A nanobody against a DUF1413 domain-containing protein

The starting design is a nanobody (VHH) modelled against the helices, strands and loops on one side of a DUF1413 domain-containing protein from Bacillota. Every structure and every effect on binding described here comes from computation, not from experiment.

The target, possibly one domain of the full protein, has the sequence: MIITSETSLSDLFEIAIKATKDLSPNEEFIVKDLFRGFEWNRIPKGNRTKLGSQFFTYVNSNKCENIIALGKTAQNQQRYKSTI

The starting nanobody has the sequence: DVQLVESGGGLVQAGGSLRLSCAASGFTVNDSTMYWGRQAPGKGREWVSGIKKGKDTTAYASSVKGRFTISRDNAKNTLYLQMNNLKPEDTALYYCARLVWRESGGGIDSSFHWGQGTQVTVSS

Numbering runs sequentially along each chain and follows no antibody scheme. The binder's CDR2 lies along the target loop around Glu65, making hydrogen bonds through Lys52, Lys55 and Thr57. Thr33 and Tyr35 of CDR1, with framework Trp47, cover the target strand from Ile68 to Leu70. CDR3 gathers around Phe56 on a target helix and reaches across to Leu70 and Gly71. Each trial edits the best design so far, called the reference, and is compared with it.

Under K52V, the predicted affinity of this binder falls steeply. Lys52 in CDR2 donates hydrogen bonds to the backbone of target Val59, Cys64 and Ile67 while resting against Glu65 and Ile68. Valine is short and has no side-chain donor, which probably explains why the variant cannot be placed reliably on the target.

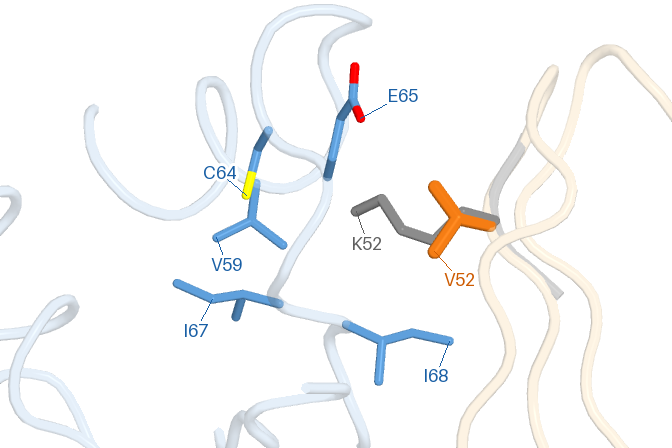
K52V beside target Val59, Cys64, Glu65, Ile67 and Ile68, with the old side chain gray, the new one orange and target residues blue. Each close-up shows one of several predicted models, with close polar atoms joined by dashes; only those that persist from model to model count as bonds in the text.

K52Q is predicted to be a severe impairment. Glutamine can donate hydrogen bonds, yet no dependable bound arrangement emerges. Polarity alone seems insufficient: the target's backbone carbonyls probably favor the reach and positive charge of lysine.

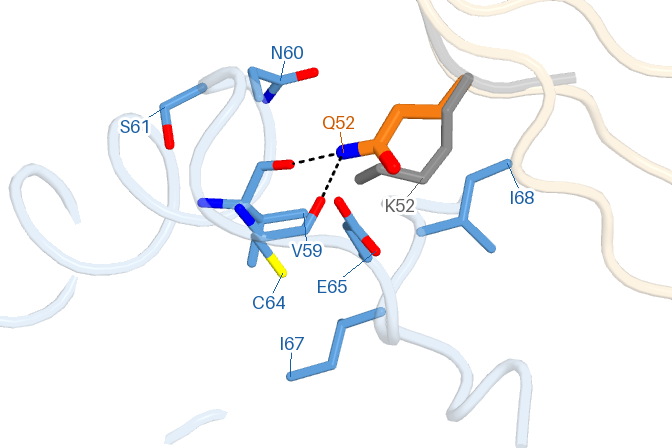
K52Q with nearby target residues, including Val59, Cys64 and Ile67.

In the T33R variant, modelled recognition of the target is far poorer. Thr33 in CDR1 sits against target Ile68, and with arginine the binder's position becomes uncertain. A long, charged side chain may be hard to fit where a compact one meets a hydrophobic surface.

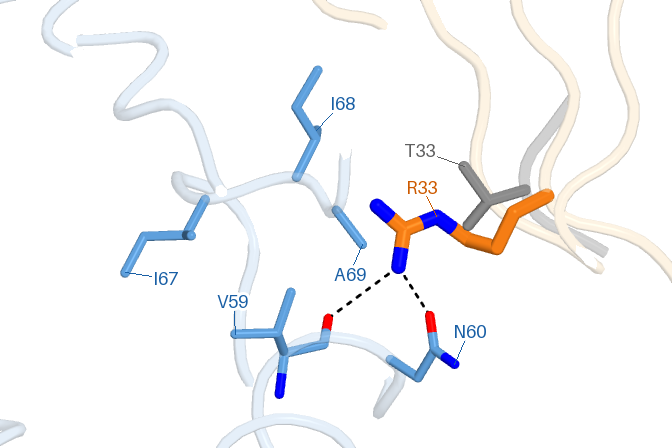
T33R with target Val59, Asn60, Ile67, Ile68 and Ala69.

Once K53R is made, the computed interaction with the target is strengthened. Lys53 in CDR2 only grazes target Asn60, whereas arginine forms a hydrogen bond to its backbone. The guanidinium group keeps the positive charge and spreads its donors more widely, which plausibly brings the carbonyl within reach. The edit is carried forward into the reference.

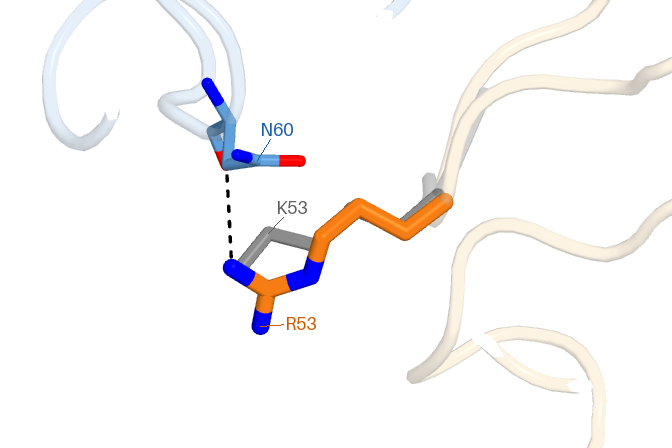
K53R with target Asn60.

The predicted binding verdict on T58H is that it worsens. In this CDR2 position, threonine and histidine alike merely brush target Thr83. Farther away, binder Leu99 and Ser110 lose their packing against target Phe56. The effect may be indirect, since the local contacts do not explain it.

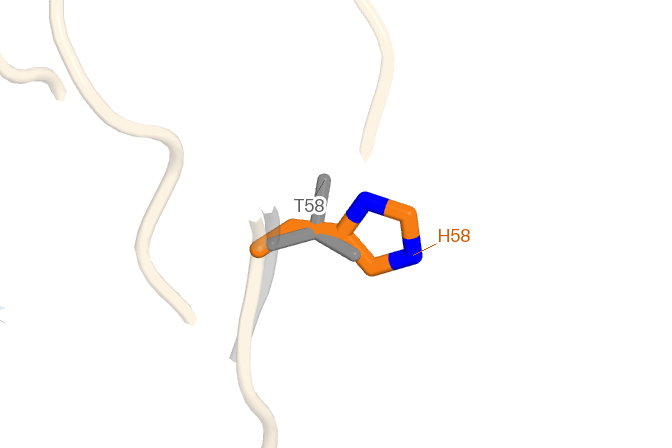
T58H, with no target residue near enough to be drawn.

Under D109Y, the expected affinity drops sharply. Asp109 in CDR3 has only marginal contact with target Lys72, but the tyrosine variant finds no convincing way to sit on the target. Opposite charges attract even without close packing, so the edit may remove a useful attraction while adding awkward bulk.

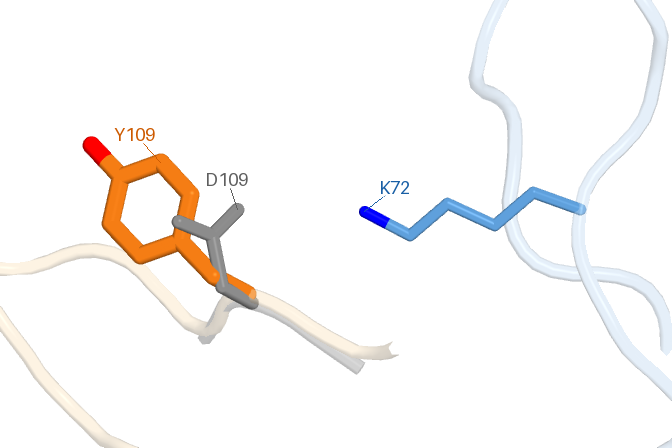
D109Y with target Lys72.

G107D is a probable impairment in the model. Gly107 in CDR3 lightly touches target Ser53, and aspartate makes equally faint contact with Thr49 and Ser53. These contacts reveal little, though the loop may benefit from the backbone freedom of glycine.

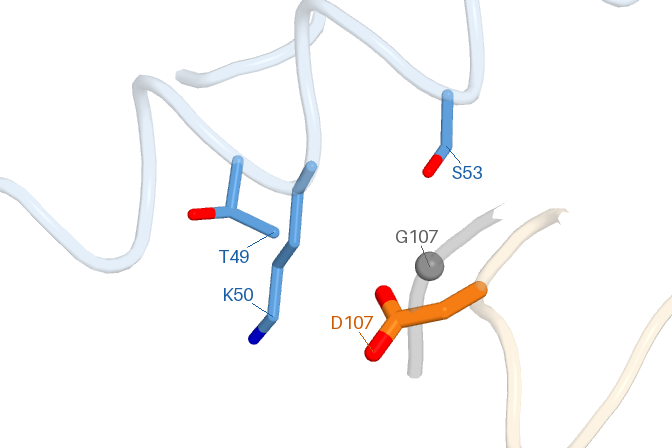
G107D with target Thr49, Lys50 and Ser53.

In the Y35K variant, recognition is predicted to be much poorer. In the reference, binder Tyr35 lies against target Ala69 and hydrogen-bonds to its backbone. Lysine yields no trustworthy complex. Its flexible, charged chain is presumably a poor substitute for a rigid ring that both covers the strand and positions a hydroxyl group.

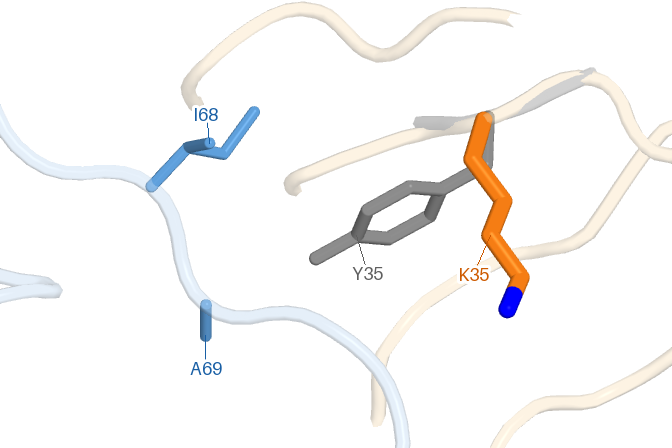
Y35K, with the variant laid onto the earlier design's pose, beside target Ile68 and Ala69.

Once I108Q is made, the modelled interaction is badly undermined. Ile108 in CDR3 nestles against target Ser53 and Phe56, and its own backbone hydrogen-bonds to Ser53. With glutamine the binding geometry is unresolved, suggesting that a polar amide ill suits this place beside an aromatic ring.

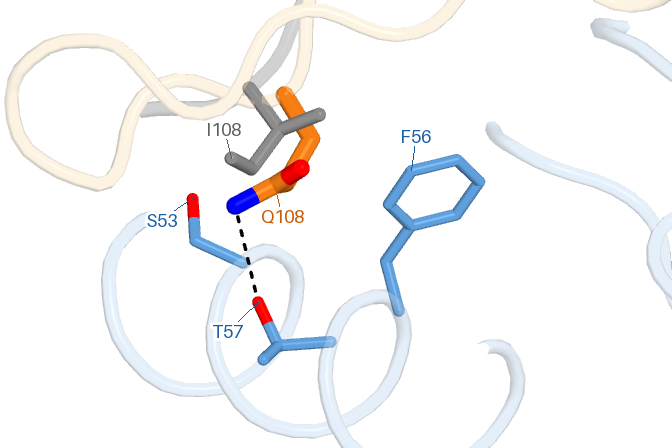
I108Q with target Ser53, Phe56 and Thr57.

For D109S, the computed verdict is weaker binding. The binder's aspartate just reaches target Lys72, while serine has no persistent contact with the target. That a small neutral residue also loses ground, though less than tyrosine, supports the inference that the negative charge contributes.

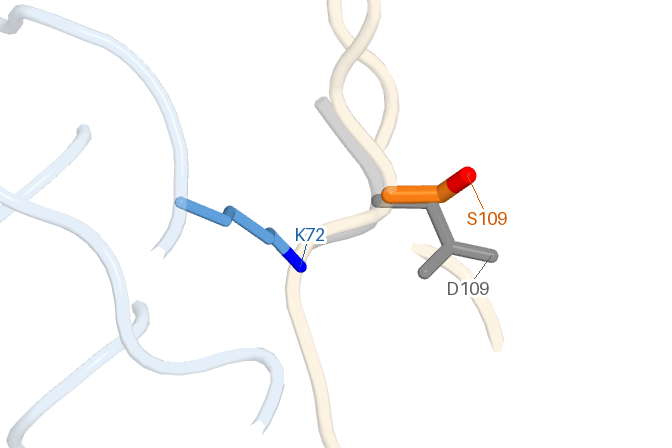
D109S with target Lys72.

Under T33K, predicted affinity moves far downward. The fit of binder Thr33 against target Ile68 gives way to a complex too uncertain to interpret. Lysine thus behaves like arginine, although the pair cannot show whether length or charge is the obstacle.

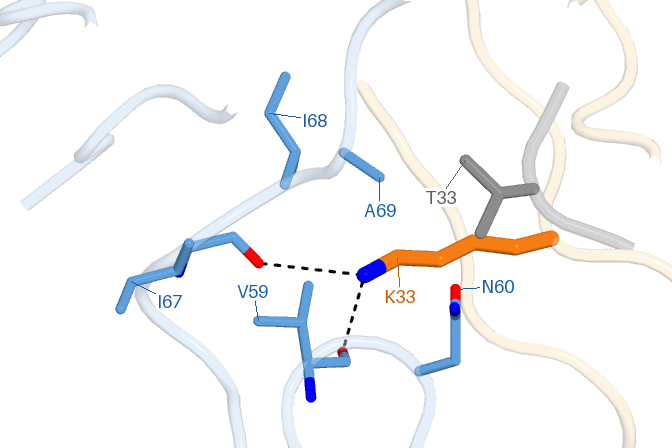
T33K with target Val59, Asn60, Ile67, Ile68 and Ala69.

K52N is expected to impair binding greatly. Asparagine offers a neutral amide on an even shorter stem than glutamine, and the binder again has no assured placement. It probably cannot bridge the backbone of target Val59, Cys64 and Ile67 as lysine does.

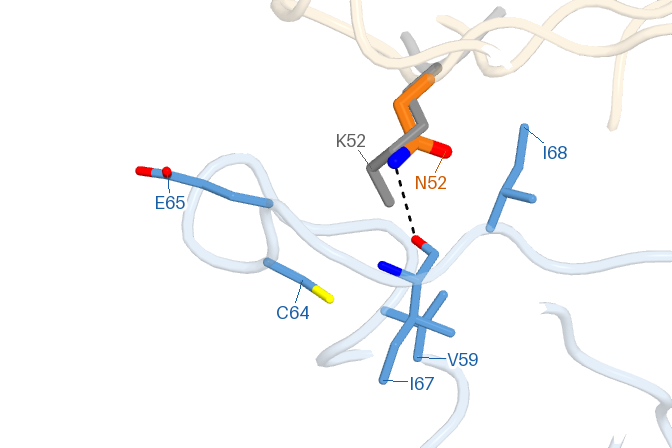
K52N with target Val59, Cys64, Glu65, Ile67 and Ile68.

In the L99D variant, computed recognition is far poorer. Leu99 in CDR3 leans on target Phe56 in the reference, whereas the variant gives no credible bound structure. A carboxylate here would likely have to shed water with little compensation from the nonpolar ring.

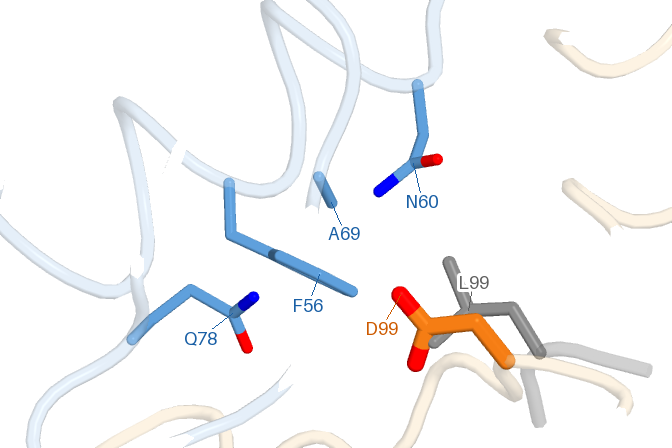
L99D with target Phe56, Asn60, Ala69 and Gln78.

Once I108T is made, the predicted interaction is weakened. The binder's threonine keeps the backbone hydrogen bond to target Ser53, still touches Ser53 and Phe56, and even adds a hydrogen bond to Thr57. Taken with I108Q, this suggests that the hydrophobic bulk of isoleucine matters more. A new hydrogen bond need not be a net gain, because its partners give up bonds to water.

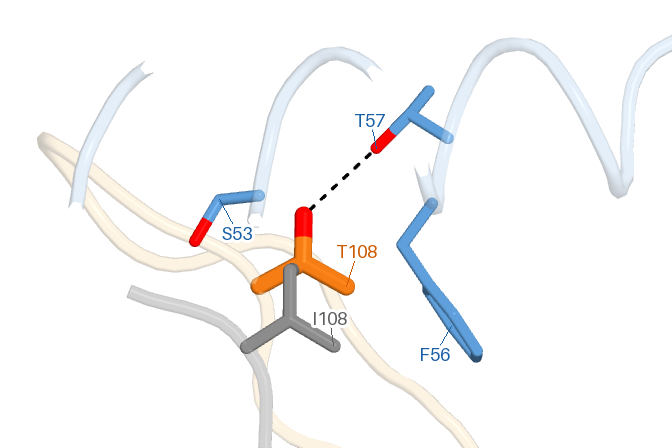
I108T with target Ser53, Phe56 and Thr57.

The modelled verdict on K52L is much worse binding, with no well-defined complex. Leucine could in principle imitate the packing of the binder's lysine against target Ile68, but it offers nothing to the backbone carbonyls. Nonpolar and amide replacements fare alike, pointing to a need for the ammonium group at the end of a long chain.

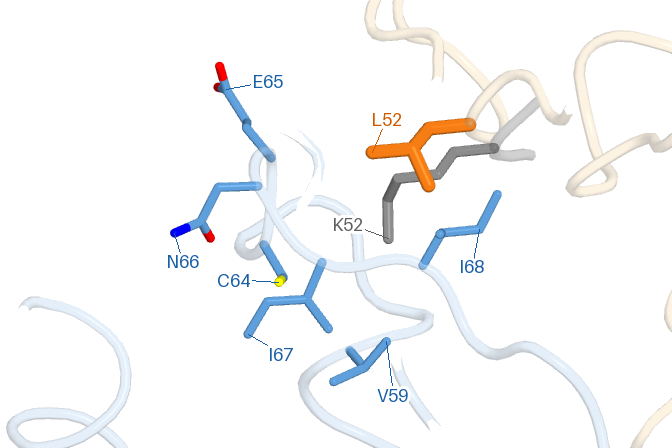
K52L with target Val59 and the stretch from Cys64 to Ile68.

Under T33V, computed affinity moves downward. Valine has nearly the shape of threonine and still meets target Ile68. Elsewhere, the backbone of binder Gly106 gains a hydrogen bond to target Ser53, while binder Lys52 loses its bond to target Cys64. A compact residue seems better tolerated than a long, charged one, and the threonine hydroxyl may help to seat the neighboring residues.

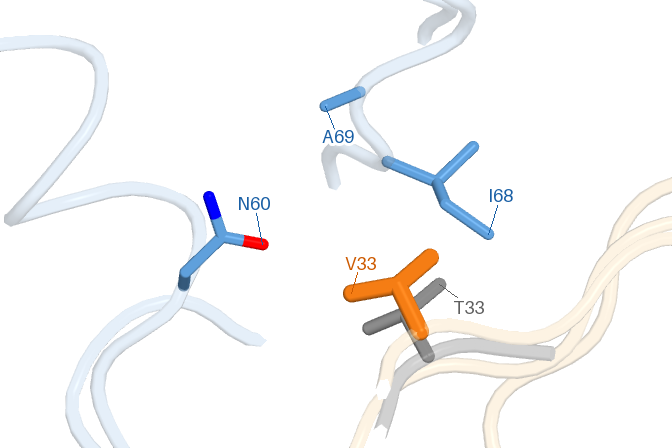
T33V with target Asn60, Ile68 and Ala69.

A59F is a predicted improvement on the target. In the reference, Ala59 of CDR2 only skims target Ile68, Lys81 and Thr83. Phenylalanine packs against Ile68, Leu70 and Lys81, apparently filling a largely nonpolar space that a methyl group leaves open. Binder Trp47 also gains a hydrogen bond to the backbone of target Leu70. Some packing is lost, as binder Thr33, Trp47 and Leu99 ease away from target Ile68, Lys81 and Phe56, respectively. The edit joins K53R in the reference.

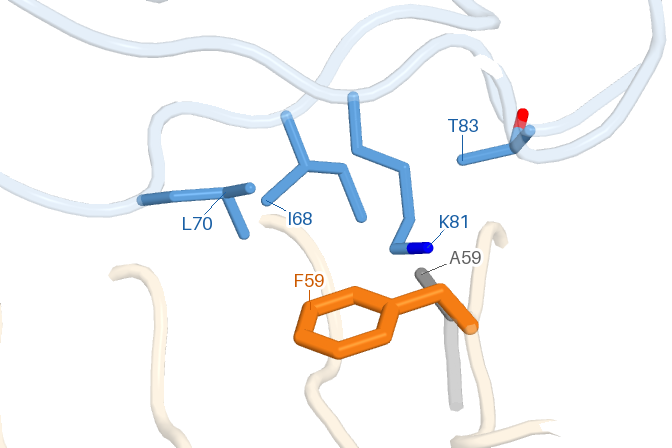
A59F with target Ile68, Leu70, Lys81 and Thr83.

In the F112I variant, predicted recognition is about the same. Phe112 in CDR3 covers target Leu70 and Gly71, while isoleucine keeps only Gly71. Binder Leu99 regains contact with target Phe56, and binder Trp47 loses its hydrogen bond to target Leu70. These shifts may offset one another, and the ring appears dispensable. The reference keeps Phe112.

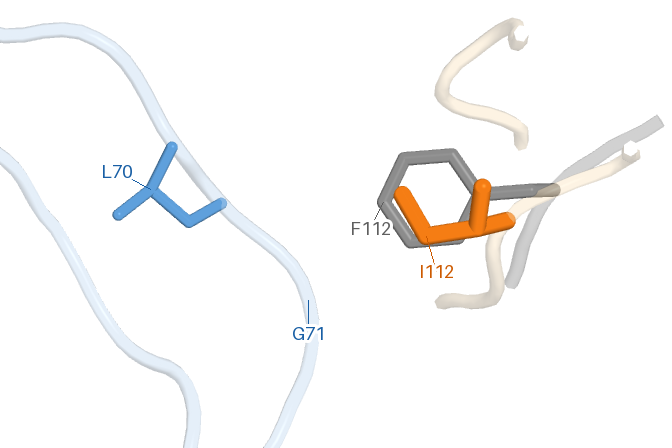
F112I with target Leu70 and Gly71.

The best design overall carries K53R and A59F. It is predicted to bind far better than the starting design, and its interface is modelled with confidence.

Its sequence is: DVQLVESGGGLVQAGGSLRLSCAASGFTVNDSTMYWGRQAPGKGREWVSGIKRGKDTTFYASSVKGRFTISRDNAKNTLYLQMNNLKPEDTALYYCARLVWRESGGGIDSSFHWGQGTQVTVSS

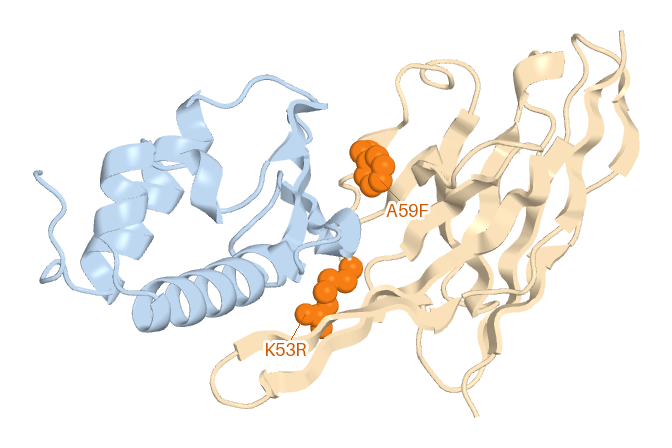
The whole final complex, with the target pale blue, the binder pale orange and the side chains changed by K53R and A59F as orange spheres.

The predictions favor a binder that supplies hydrogen bonds to this target's exposed backbone. Lysine at binder position 52 is the best-supported case, followed by tyrosine at 35, which engages target Ala69, and arginine at 53, which reaches target Asn60. They also favor hydrophobic cover for two patches: phenylalanine at binder position 59 over target Ile68 and Leu70, and isoleucine at 108 against target Phe56. Leucine is preferred to aspartate at binder position 99, even though its contact with Phe56 comes and goes. Binder Trp47, Trp101 and Ser110 add packing, and Lys55 and Thr57 hold target Glu65 through a salt bridge and hydrogen bonds, but no trial tests alternatives to them.

Among the other binder positions, the predictions favor keeping threonine at 33 and 58, glycine at 107 and aspartate at 109, while 112 accepts either phenylalanine or isoleucine. They argue against shorter, neutral residues at 52, long cations at 33 or 35, and polar or charged replacements for the aliphatic side chains near target Phe56. The predicted gains come where a binder side chain scarcely reaches the target and a larger one of suitable chemistry closes the gap, although T58H and D109Y show that size alone is not enough.